# Mutating an antibody against a Flexistipes iron-sulfur subunit

The target is the iron-sulfur subunit of ubiquinol-cytochrome c reductase from Flexistipes, or possibly one domain of it.

Target sequence: MDNNINVLSIKCTHLGCTLNVAGDIFKCPCHGSEFKLNGEVIKGPASRDLKEIDFKIENNKIIIYL

The binder is an antibody Fv, with heavy-chain residues marked H: and light-chain residues L:, numbered sequentially along each chain. Residues without a prefix belong to the target.

Starting binder: VH: QVQLVESGGGVVQPGRSLRLSCAASGFTFSDYSMHWVRQAPGKGLEWVAVMRYDGGKKDYVDSVKGRFTISRDNSKNTLYLQMNRLRAEDTAVYYCARTRPEIIGDVLIRRPLGMGVWGQGTTVTVSS VL: DIQMTQSPSSLSASVGDRVTITCRASQGVISFLGWYQQKPGKAPKRLIYAASILQSGVPSRFSGSGSGTEFTLTISSVQPEDFVTYYCLQYYNLPLTFGGGTKVEIK

Predicted structure:
């Protein structure tokens, strides 16, 4: 089984508000966009999935490039 | 409310089979990796198997490979563990557990295998 | 496979004591290390994930630290309900492996 890691921003793809966890989804408090916990957009006004963030693993650390 | 309920445990003789069920509710079952973890009487926790959210990918602890099969039925929101050729050392409480994505600061790290939600367990006793 | 060596296997403490439990991984696991509490007859409950992130609803007297191969769970002031068993779990690679457990007993 592979150990594939993805890193996603939890900033809404509409206007950049930080998302809240609401049960089993992300909800944007600003305009009501919703995303699955895998980053997939499911309710507008956001129209794009959550942004992938570059990272690397070095010396037993994960380094996130914001 | 997220809930996991195991069933199907019992007392059986060595060499026989059991199928455990884990009924899930309160979440979109097909989006989550699911695990079985067991605990022999008076002993620690042992991971048994995983069925990943990306469909059909499975893995097992070496001691059960070839004997146990993890499966799921998404139409019934149910995880299964088919346990064949049971041995005395398989005697344990069996828990099902769900993973969850992990949020650290302003990012989400996907594909953690950490078990954040657990059922209450079902007891399997294998004895002569 | 990654072996987790958890120590001590048991310890005695009085209410209010600081308790420290350690896990060592045979290989680096970055920060993919969880801490679990288990009360007798109950399922485990996750206290900490990602080595140091407190699960919501868990009292702040619990904290975790470490990365790579050395990890510590600390209870800053042990309460009566904390005299139970604790496990670490590495979830960096399959098979997932737990530490052997630490039973915290009242002195």
């Amino acid at each position: 089984m592979d150990n594939n890691i993805n890193v996603l921003s939890i900033k809404c793809t509409h206007l950049g508000c930080t998302l809240n966890v609401a049960g089993d989804i992300f909800k944007c408090p600003c305009h009501g966009s919703e995303f699955k916990l895998n980053g997939e957009v499911i309710k507008g006004p956001a129209s794009r999935d959550l942004k992938e963030i570059d990272f690397k693993i070095e010396n037993n650390k994960i380094i996130i490039y914001l | 409310q997220v809930q996991l309920v195991e069933s199907g445990g019992g007392v059986v003789q060595p060499g026989r089979s059991l199928r455990l069920s884990c009924a899930a509710s309160g979440f979109t079952f097909s989006d989550y990796s699911m695990h079985w973890v067991r605990q022999a009487p008076g002993k620690g926790l042992e991971w048994v198997a995983v069925m990943r959210y990306d469909g059909g990918k499975k893995d097992y602890v070496d001691s059960v490979k070839g004997r146990f099969t993890i499966s799921r039925d998404n139409s019934k929101n149910t995880l299964y563990l088919q346990m064949n050729r049971l041995r005395a050392e398989d005697t344990a409480v069996y828990y099902c557990a769900r993973t969850r994505p992990e949020i650290i600061g302003d990012v989400l790290i996907r594909r953690p295998l950490g078990m954040g939600v657990w059922g209450q367990g079902t007891t399997v006793t294998v004895s002569s | 496979d990654i072996q987790m060596t958890q120590s001590p296997s048991s310890l005695s403490a009085s209410v209010g004591d600081r308790v420290t439990i350690t896990c060592r991984a045979s290989q680096g696991v970055i920060s993919f290390l969880g801490w679990y509490q288990q009360k007798p007859g109950k399922a485990p409950k996750r206290l900490i994930y990602a080595a140091s992130i407190l699960q919501s609803g868990v009292p702040s007297r619990f904290s975790g630290s470490g990365s790579g191969t050395e990890f510590t769970l600390t209870i800053s002031s042990v309460q009566p309900e904390d005299f139970v068993t604790y496990y670490c779990l590495q979830y960096y690679n399959l098979p997932l492996t737990f530490g052997g457990g630490t039973k915290v007993e009242i002195k």

The site spans the target's N-terminal loop and following strand (Met1 to Lys11), a patch including Asp24, Phe26 and Leu37, and the C-terminal stretch around Asn60. CDR-H3 runs alongside the strand, while CDR-L1 meets the C-terminal stretch. All structures and binding outcomes here are computed, not measured. The starting binder is the first lead.

## 1. L:Glycine 28 to threonine

L:Gly28, in CDR-L1, only grazes target Asn60. With threonine here, predicted binding appears essentially unaffected, and the current lead stays.

L:Thr28 hydrogen-bonds to Asn60 and L:Phe32 gains contact with Ile62, but L:Ile30 loses its backbone hydrogen bond to Asn60. The gains and the loss may cancel.

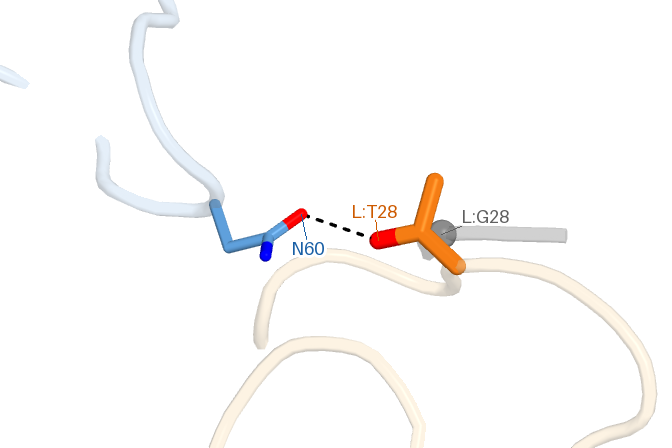
L:Glycine 28 to threonine beside Asn60, with the old side chain gray, the new one orange and target residues blue. In every panel, a dashed line is a polar contact in that particular model; a bond that most other predictions lack is treated as absent in the text.

## 2. H:Isoleucine 103 to phenylalanine and H:arginine 110 to threonine

In CDR-H3, H:Ile103 rests against target Phe26. H:Arg110 hydrogen-bonds to Asn6, partly backbone to backbone, and lies against Asn6, Leu8 and Asn38. In this mutant, the predicted bond with the target is weaker than in the current lead.

The complex is too uncertain to assign new contacts. Phenylalanine may crowd Phe26, or threonine may lack arginine's reach. Neither mutation is kept.

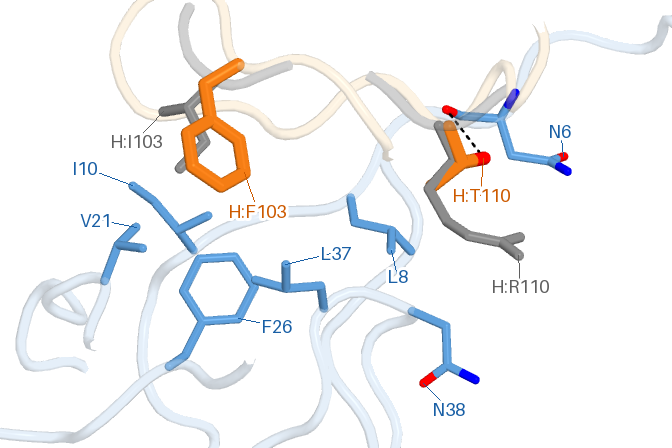
H:Isoleucine 103 to phenylalanine and H:arginine 110 to threonine, with target Asn6, Leu8, Phe26 and Asn38.

## 3. H:Proline 101 to alanine

H:Pro101, early in CDR-H3, sits against target Leu37. Alanine leaves the binder's predicted hold much looser, and is dropped.

No reliable arrangement emerges for the complex. Proline restricts the backbone as well as offering a nonpolar surface, so it may help shape this long loop.

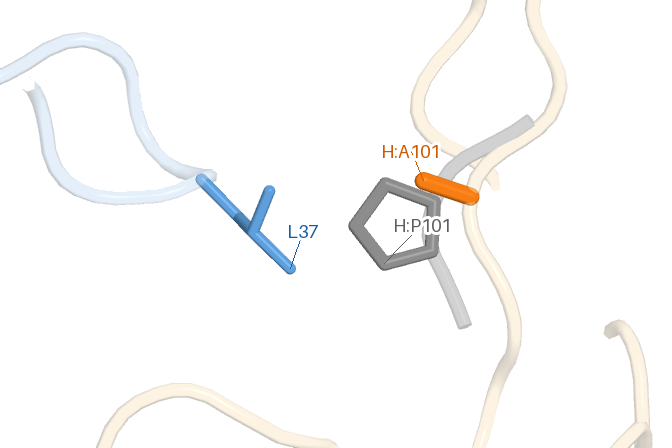
H:Proline 101 to alanine, with target Leu37.

## 4. H:Glycine 105 to arginine

H:Gly105, in CDR-H3, makes marginal contact with target Ile10. The arginine mutant is predicted to bind less tightly than the current lead, which stays.

H:Arg105 is just as peripheral, so contacts do not explain the loss. The loop may need a backbone conformation that glycine adopts more easily.

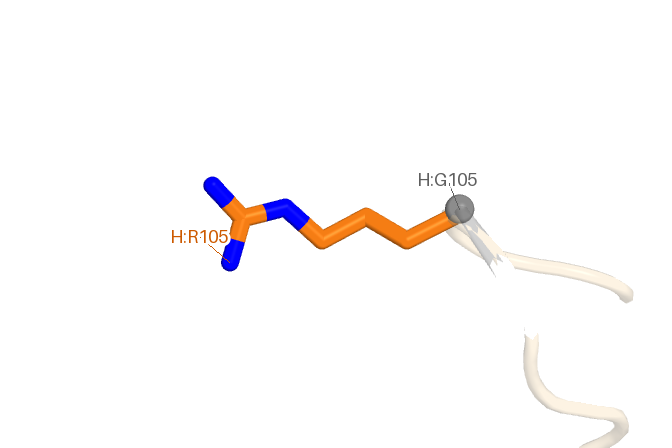
Close-up of H:glycine 105 to arginine, with no target residue near enough to draw.

## 5. L:Valine 29 to isoleucine and L:tyrosine 92 to serine

L:Val29, in CDR-L1, hydrogen-bonds through its backbone to target Asn60. L:Tyr92, in CDR-L3, has no consistent target contact. With both mutations, predicted binding appears enhanced, and this mutant becomes the current lead.

L:Ile29 only brushes Asn60, while L:Ser92 makes a backbone hydrogen bond to Asn3. A smaller side chain may let CDR-L3 approach the target's N-terminal loop, though neither mutation is tested alone.

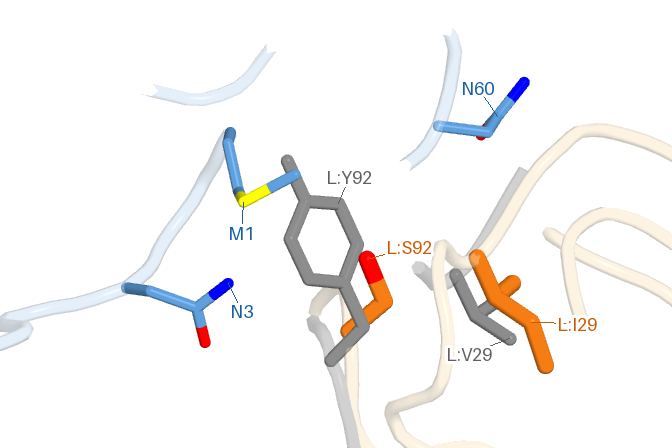
L:Valine 29 to isoleucine and L:tyrosine 92 to serine, with target Met1, Asn3 and Asn60.

## 6. H:Aspartate 106 to glutamate

H:Asp106, in CDR-H3, shares a backbone hydrogen bond with target Ile10. In the glutamate mutant, the computed bond with the target is weaker than in the current lead, so aspartate stays.

H:Glu106 keeps the backbone bond and adds a salt bridge to Lys11. These contacts do not account for the decline: an added charge pair is no guarantee of improvement.

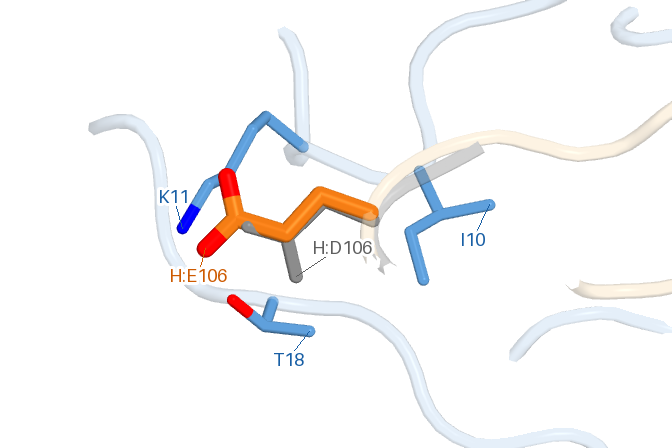
H:Aspartate 106 to glutamate, with target Ile10, Lys11 and Thr18.

## 7. L:Isoleucine 30 to proline and L:serine 92 to glutamate

L:Ile30, in CDR-L1, nestles against target Ile57, Asn60 and Lys61, with a backbone hydrogen bond to Asn60. L:Ser92 has its backbone bond to Asn3. The pair leaves the modelled hold much looser, and is dropped.

L:Pro30 touches only Asn60 and L:Glu92 hardly reaches Asn3, although L:Phe32 gains Ile62. Proline has no backbone NH to donate and offers less reach than isoleucine, while glutamate may be too large. Either could contribute.

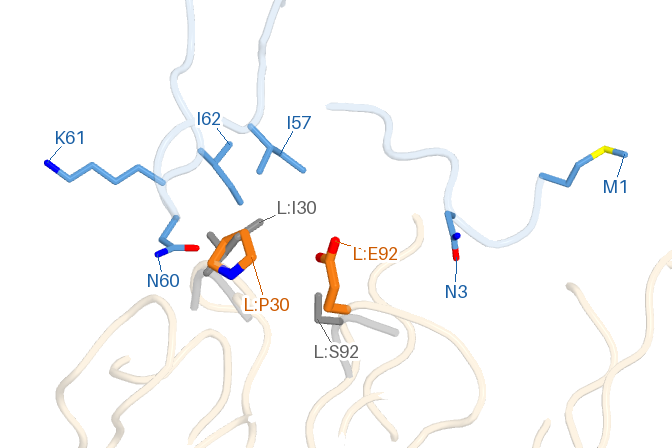
L:Isoleucine 30 to proline and L:serine 92 to glutamate, with target Asn3, Ile57, Asn60 and Lys61.

## 8. H:Phenylalanine 27 to threonine and H:arginine 111 to asparagine

H:Phe27, in CDR-H1, skims target Asp24, and H:Arg111, in CDR-H3, lies against Asn3 and Ile5. The double mutant is predicted to bind more tightly, and becomes the current lead.

H:Thr27 hydrogen-bonds to Asp24, and H:Asn111 touches only Asn3. New packing appears between H:Ile109 and Ile5, H:Leu113 and Asn3, and L:Ile30 and Ile62. A hydroxyl suits the acidic Asp24, and the shorter asparagine may let its neighbours settle closer, but their shares cannot be separated.

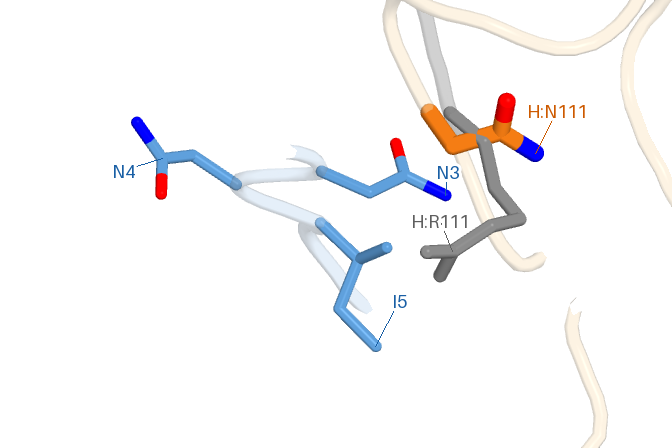
H:Arginine 111 to asparagine, with target Asn3, Asn4 and Ile5.

## 9. H:Proline 101 to phenylalanine and H:arginine 110 to tryptophan

H:Pro101 contacts target Leu37, while H:Arg110 pairs backbones with Asn6 and leans on Asn38. With the two aromatic residues, predicted binding appears greatly diminished, and neither is kept.

H:Phe101 touches Val21 and Leu37. H:Trp110 retains the backbone bond and meets Asn6 and Leu37 instead of Asn38. Elsewhere, the salt bridge from H:Arg98 to Asp24 disappears. As with alanine, losing proline may disturb the loop, though tryptophan could also be responsible.

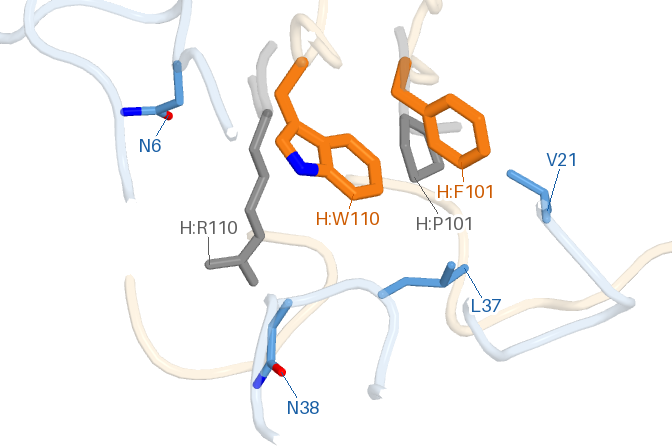
H:Proline 101 to phenylalanine and H:arginine 110 to tryptophan, with target Asn6, Val21, Leu37 and Asn38.

## 10. H:Aspartate 106 to glutamate

The mutation of mutant 6 returns, now alongside H:Thr27 and H:Asn111. H:Asp106 still pairs backbones with target Ile10. In this mutant, the predicted bond with the target is stronger, making it the current lead.

H:Glu106 again keeps the backbone bond and reaches Lys11 with its longer side chain. Identical contacts cannot explain opposite outcomes. The mutation's value may depend on the rest of the binder, or the difference may reflect uncertainty in the predictions.

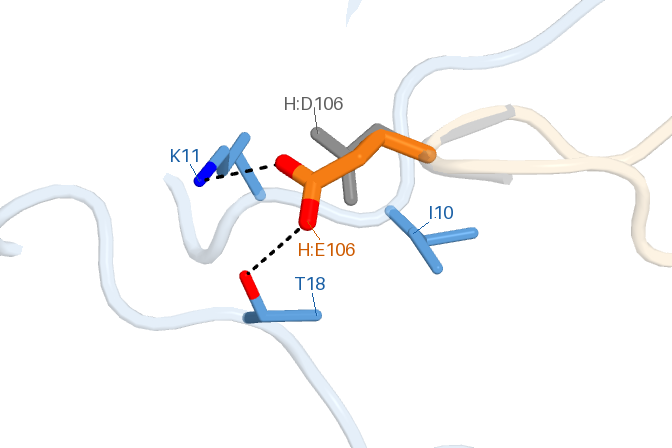
H:Aspartate 106 to glutamate, with target Ile10, Lys11 and Thr18.

## 11. H:Arginine 52 to serine and H:leucine 113 to phenylalanine

H:Arg52, in CDR-H2, hydrogen-bonds to the backbone of target Asp2. H:Leu113, in CDR-H3, fits against Asp2 and Asn3, with a backbone hydrogen bond to Asn3. The mutations leave the predicted hold far looser, and are dropped.

H:Ser52 has no lasting contact, and H:Phe113 only packs against Asn3. H:Arg110 gains a hydrogen bond to Asn6, but H:Glu106 loses Lys11, H:Val107 loses Ile64 and H:Ile109 loses Ile5. Serine is probably too short to reach Asp2, and the ring may shift CDR-H3.

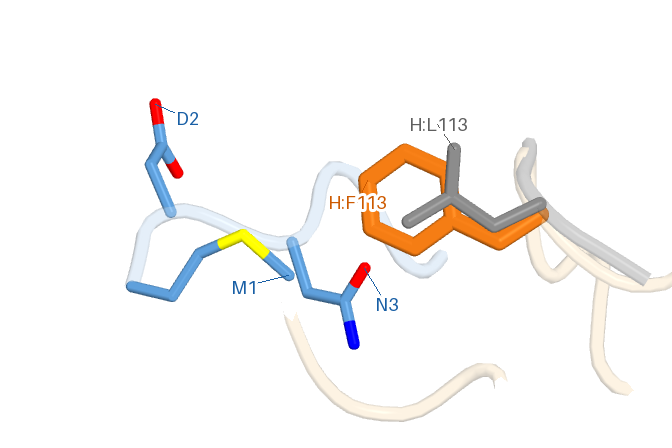
H:Leucine 113 to phenylalanine, with target Met1, Asp2 and Asn3.

## 12. H:Leucine 113 to tyrosine and L:asparagine 93 to serine

H:Leu113 holds target Asp2 and Asn3, while L:Asn93, in CDR-L3, lightly touches Met1 and Asp2. This mutant is expected to bind less tightly than the current lead, which stays.

H:Tyr113 hydrogen-bonds to the Asp2 backbone and packs against Asn3, but lacks leucine's backbone bond. L:Ser93 remains peripheral. H:Arg110 gains packing with Asn6, while H:Val107 loses Ile64, H:Asn111 loses Asn3 and L:Phe32 loses Ile62. Rings may fit poorly at H:113, though neither is tested alone.

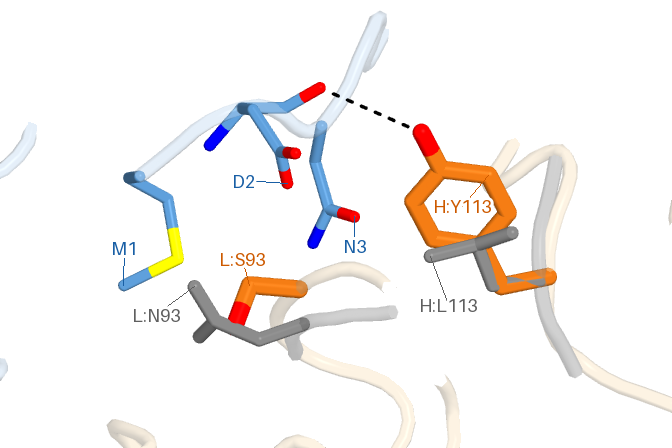
H:Leucine 113 to tyrosine and L:asparagine 93 to serine, with target Met1, Asp2 and Asn3.

## 13. H:Threonine 27 to tryptophan

In the current lead, H:Thr27 now only grazes target Asp24. With tryptophan here, modelled binding appears sharply diminished, so threonine stays.

H:Trp27 also scarcely touches Asp24. H:Arg110 gains packing with Asn6, but H:Arg52 loses its bond to Asp2, H:Ile109 loses Ile5 and H:Asn111 loses Asn3. The bulky ring may act indirectly by displacing neighbouring loops.

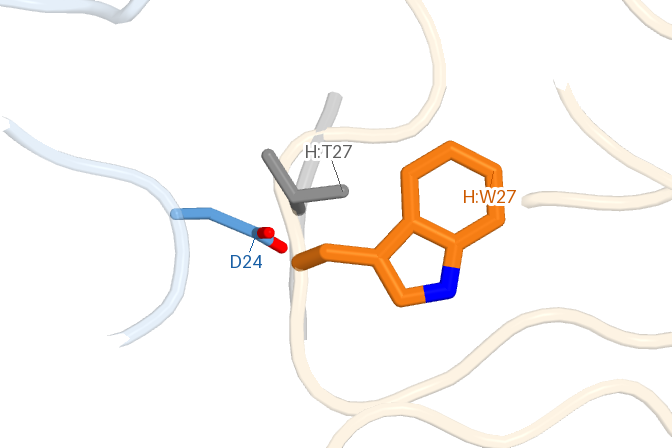
H:Threonine 27 to tryptophan, with target Asp24.

## 14. H:Arginine 98 to isoleucine

H:Arg98, at the base of CDR-H3, forms a salt bridge with target Asp24. In the isoleucine mutant, the predicted bond with the target is weaker, and the current lead stays.

H:Ile98 makes no regular contact, and H:Asn111 loses Asn3. H:Arg100 takes over Asp24, H:Asp31 pairs with Lys36 and H:Arg110 hydrogen-bonds to Asn6. These gains apparently do not replace a positive charge at the original position.

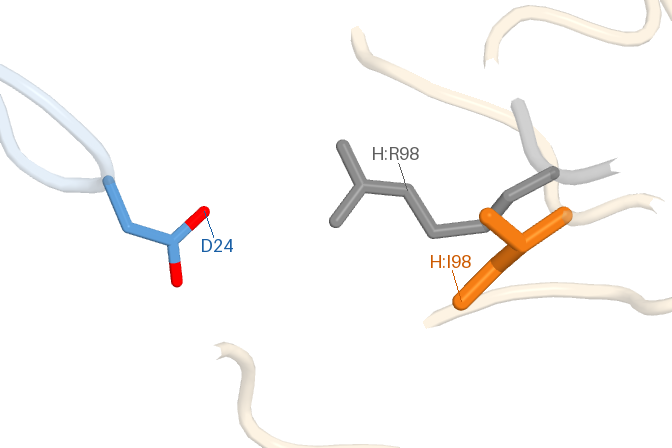
H:Arginine 98 to isoleucine, with target Asp24.

## 15. L:Serine 92 to histidine

L:Ser92 now makes backbone-to-backbone hydrogen bonds with target Asp2 and Asn3. Histidine leaves the computed hold looser, and is dropped.

L:His92 only brushes Asn3. H:Val107 loses Ile64 and H:Asn111 loses Asn3, while H:Arg110 gains a hydrogen bond to Asn6. Tyrosine, glutamate and histidine all lack serine's backbone bonding, suggesting that larger side chains keep the two backbones apart.

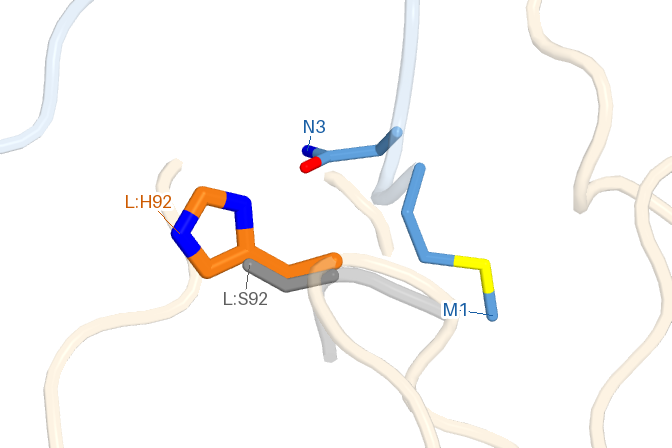
L:Serine 92 to histidine, with target Met1 and Asn3.

## The final design and what the target favors

Mutant 10 is the overall best, carrying H:Thr27, H:Glu106, H:Asn111, L:Ile29 and L:Ser92. It is predicted to bind far better than the starting binder, with a confidently modelled interface.

Final binder: VH: QVQLVESGGGVVQPGRSLRLSCAASGTTFSDYSMHWVRQAPGKGLEWVAVMRYDGGKKDYVDSVKGRFTISRDNSKNTLYLQMNRLRAEDTAVYYCARTRPEIIGEVLIRNPLGMGVWGQGTTVTVSS VL: DIQMTQSPSSLSASVGDRVTITCRASQGIISFLGWYQQKPGKAPKRLIYAASILQSGVPSRFSGSGSGTEFTLTISSVQPEDFVTYYCLQYSNLPLTFGGGTKVEIK

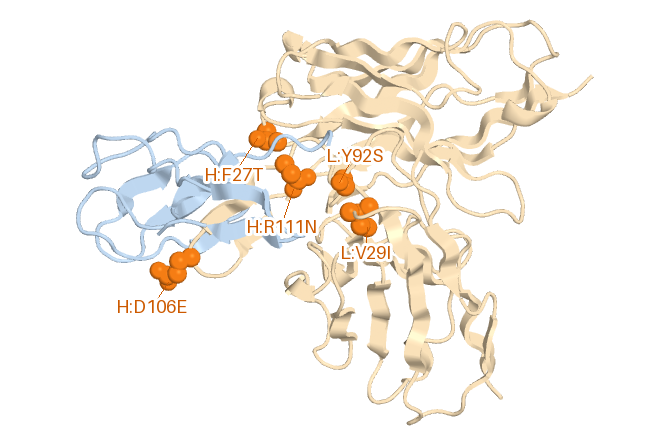
The final complex, with the target pale blue, the binder pale orange and the mutated side chains as orange spheres.

The predictions favor a CDR-H3 that pairs like an extra strand, with the backbones of H:106, H:108 and H:110 meeting target Ile10, Leu8 and Asn6. Aliphatic side chains cover the nonpolar surface: H:Ile103 on Val21 and Phe26, H:Val107 on Val7 and Ile64, H:Leu108 on Leu8 and Phe26, and H:Ile109 on Ile5. H:Pro101 and H:Gly105 are best retained, probably for loop shape.

At the target's N-terminal loop, the predictions favor a small residue at L:92, along with the long H:Arg52 and aliphatic H:Leu113. L:Ile30 and L:Phe32 cover the stretch from Ile57 to Ile62. Asp24 is best met by H:Arg98, with a small residue at H:27, while glutamate at H:106, facing Lys11, helps in only one of two backgrounds.

The predictions disfavor replacing H:Pro101 or H:Arg98, and adding bulk at H:27 or L:92. On evidence from paired mutations only, they also disfavor replacing H:Arg110 or L:Ile30, shortening H:Arg52, and placing rings at H:103 or H:113.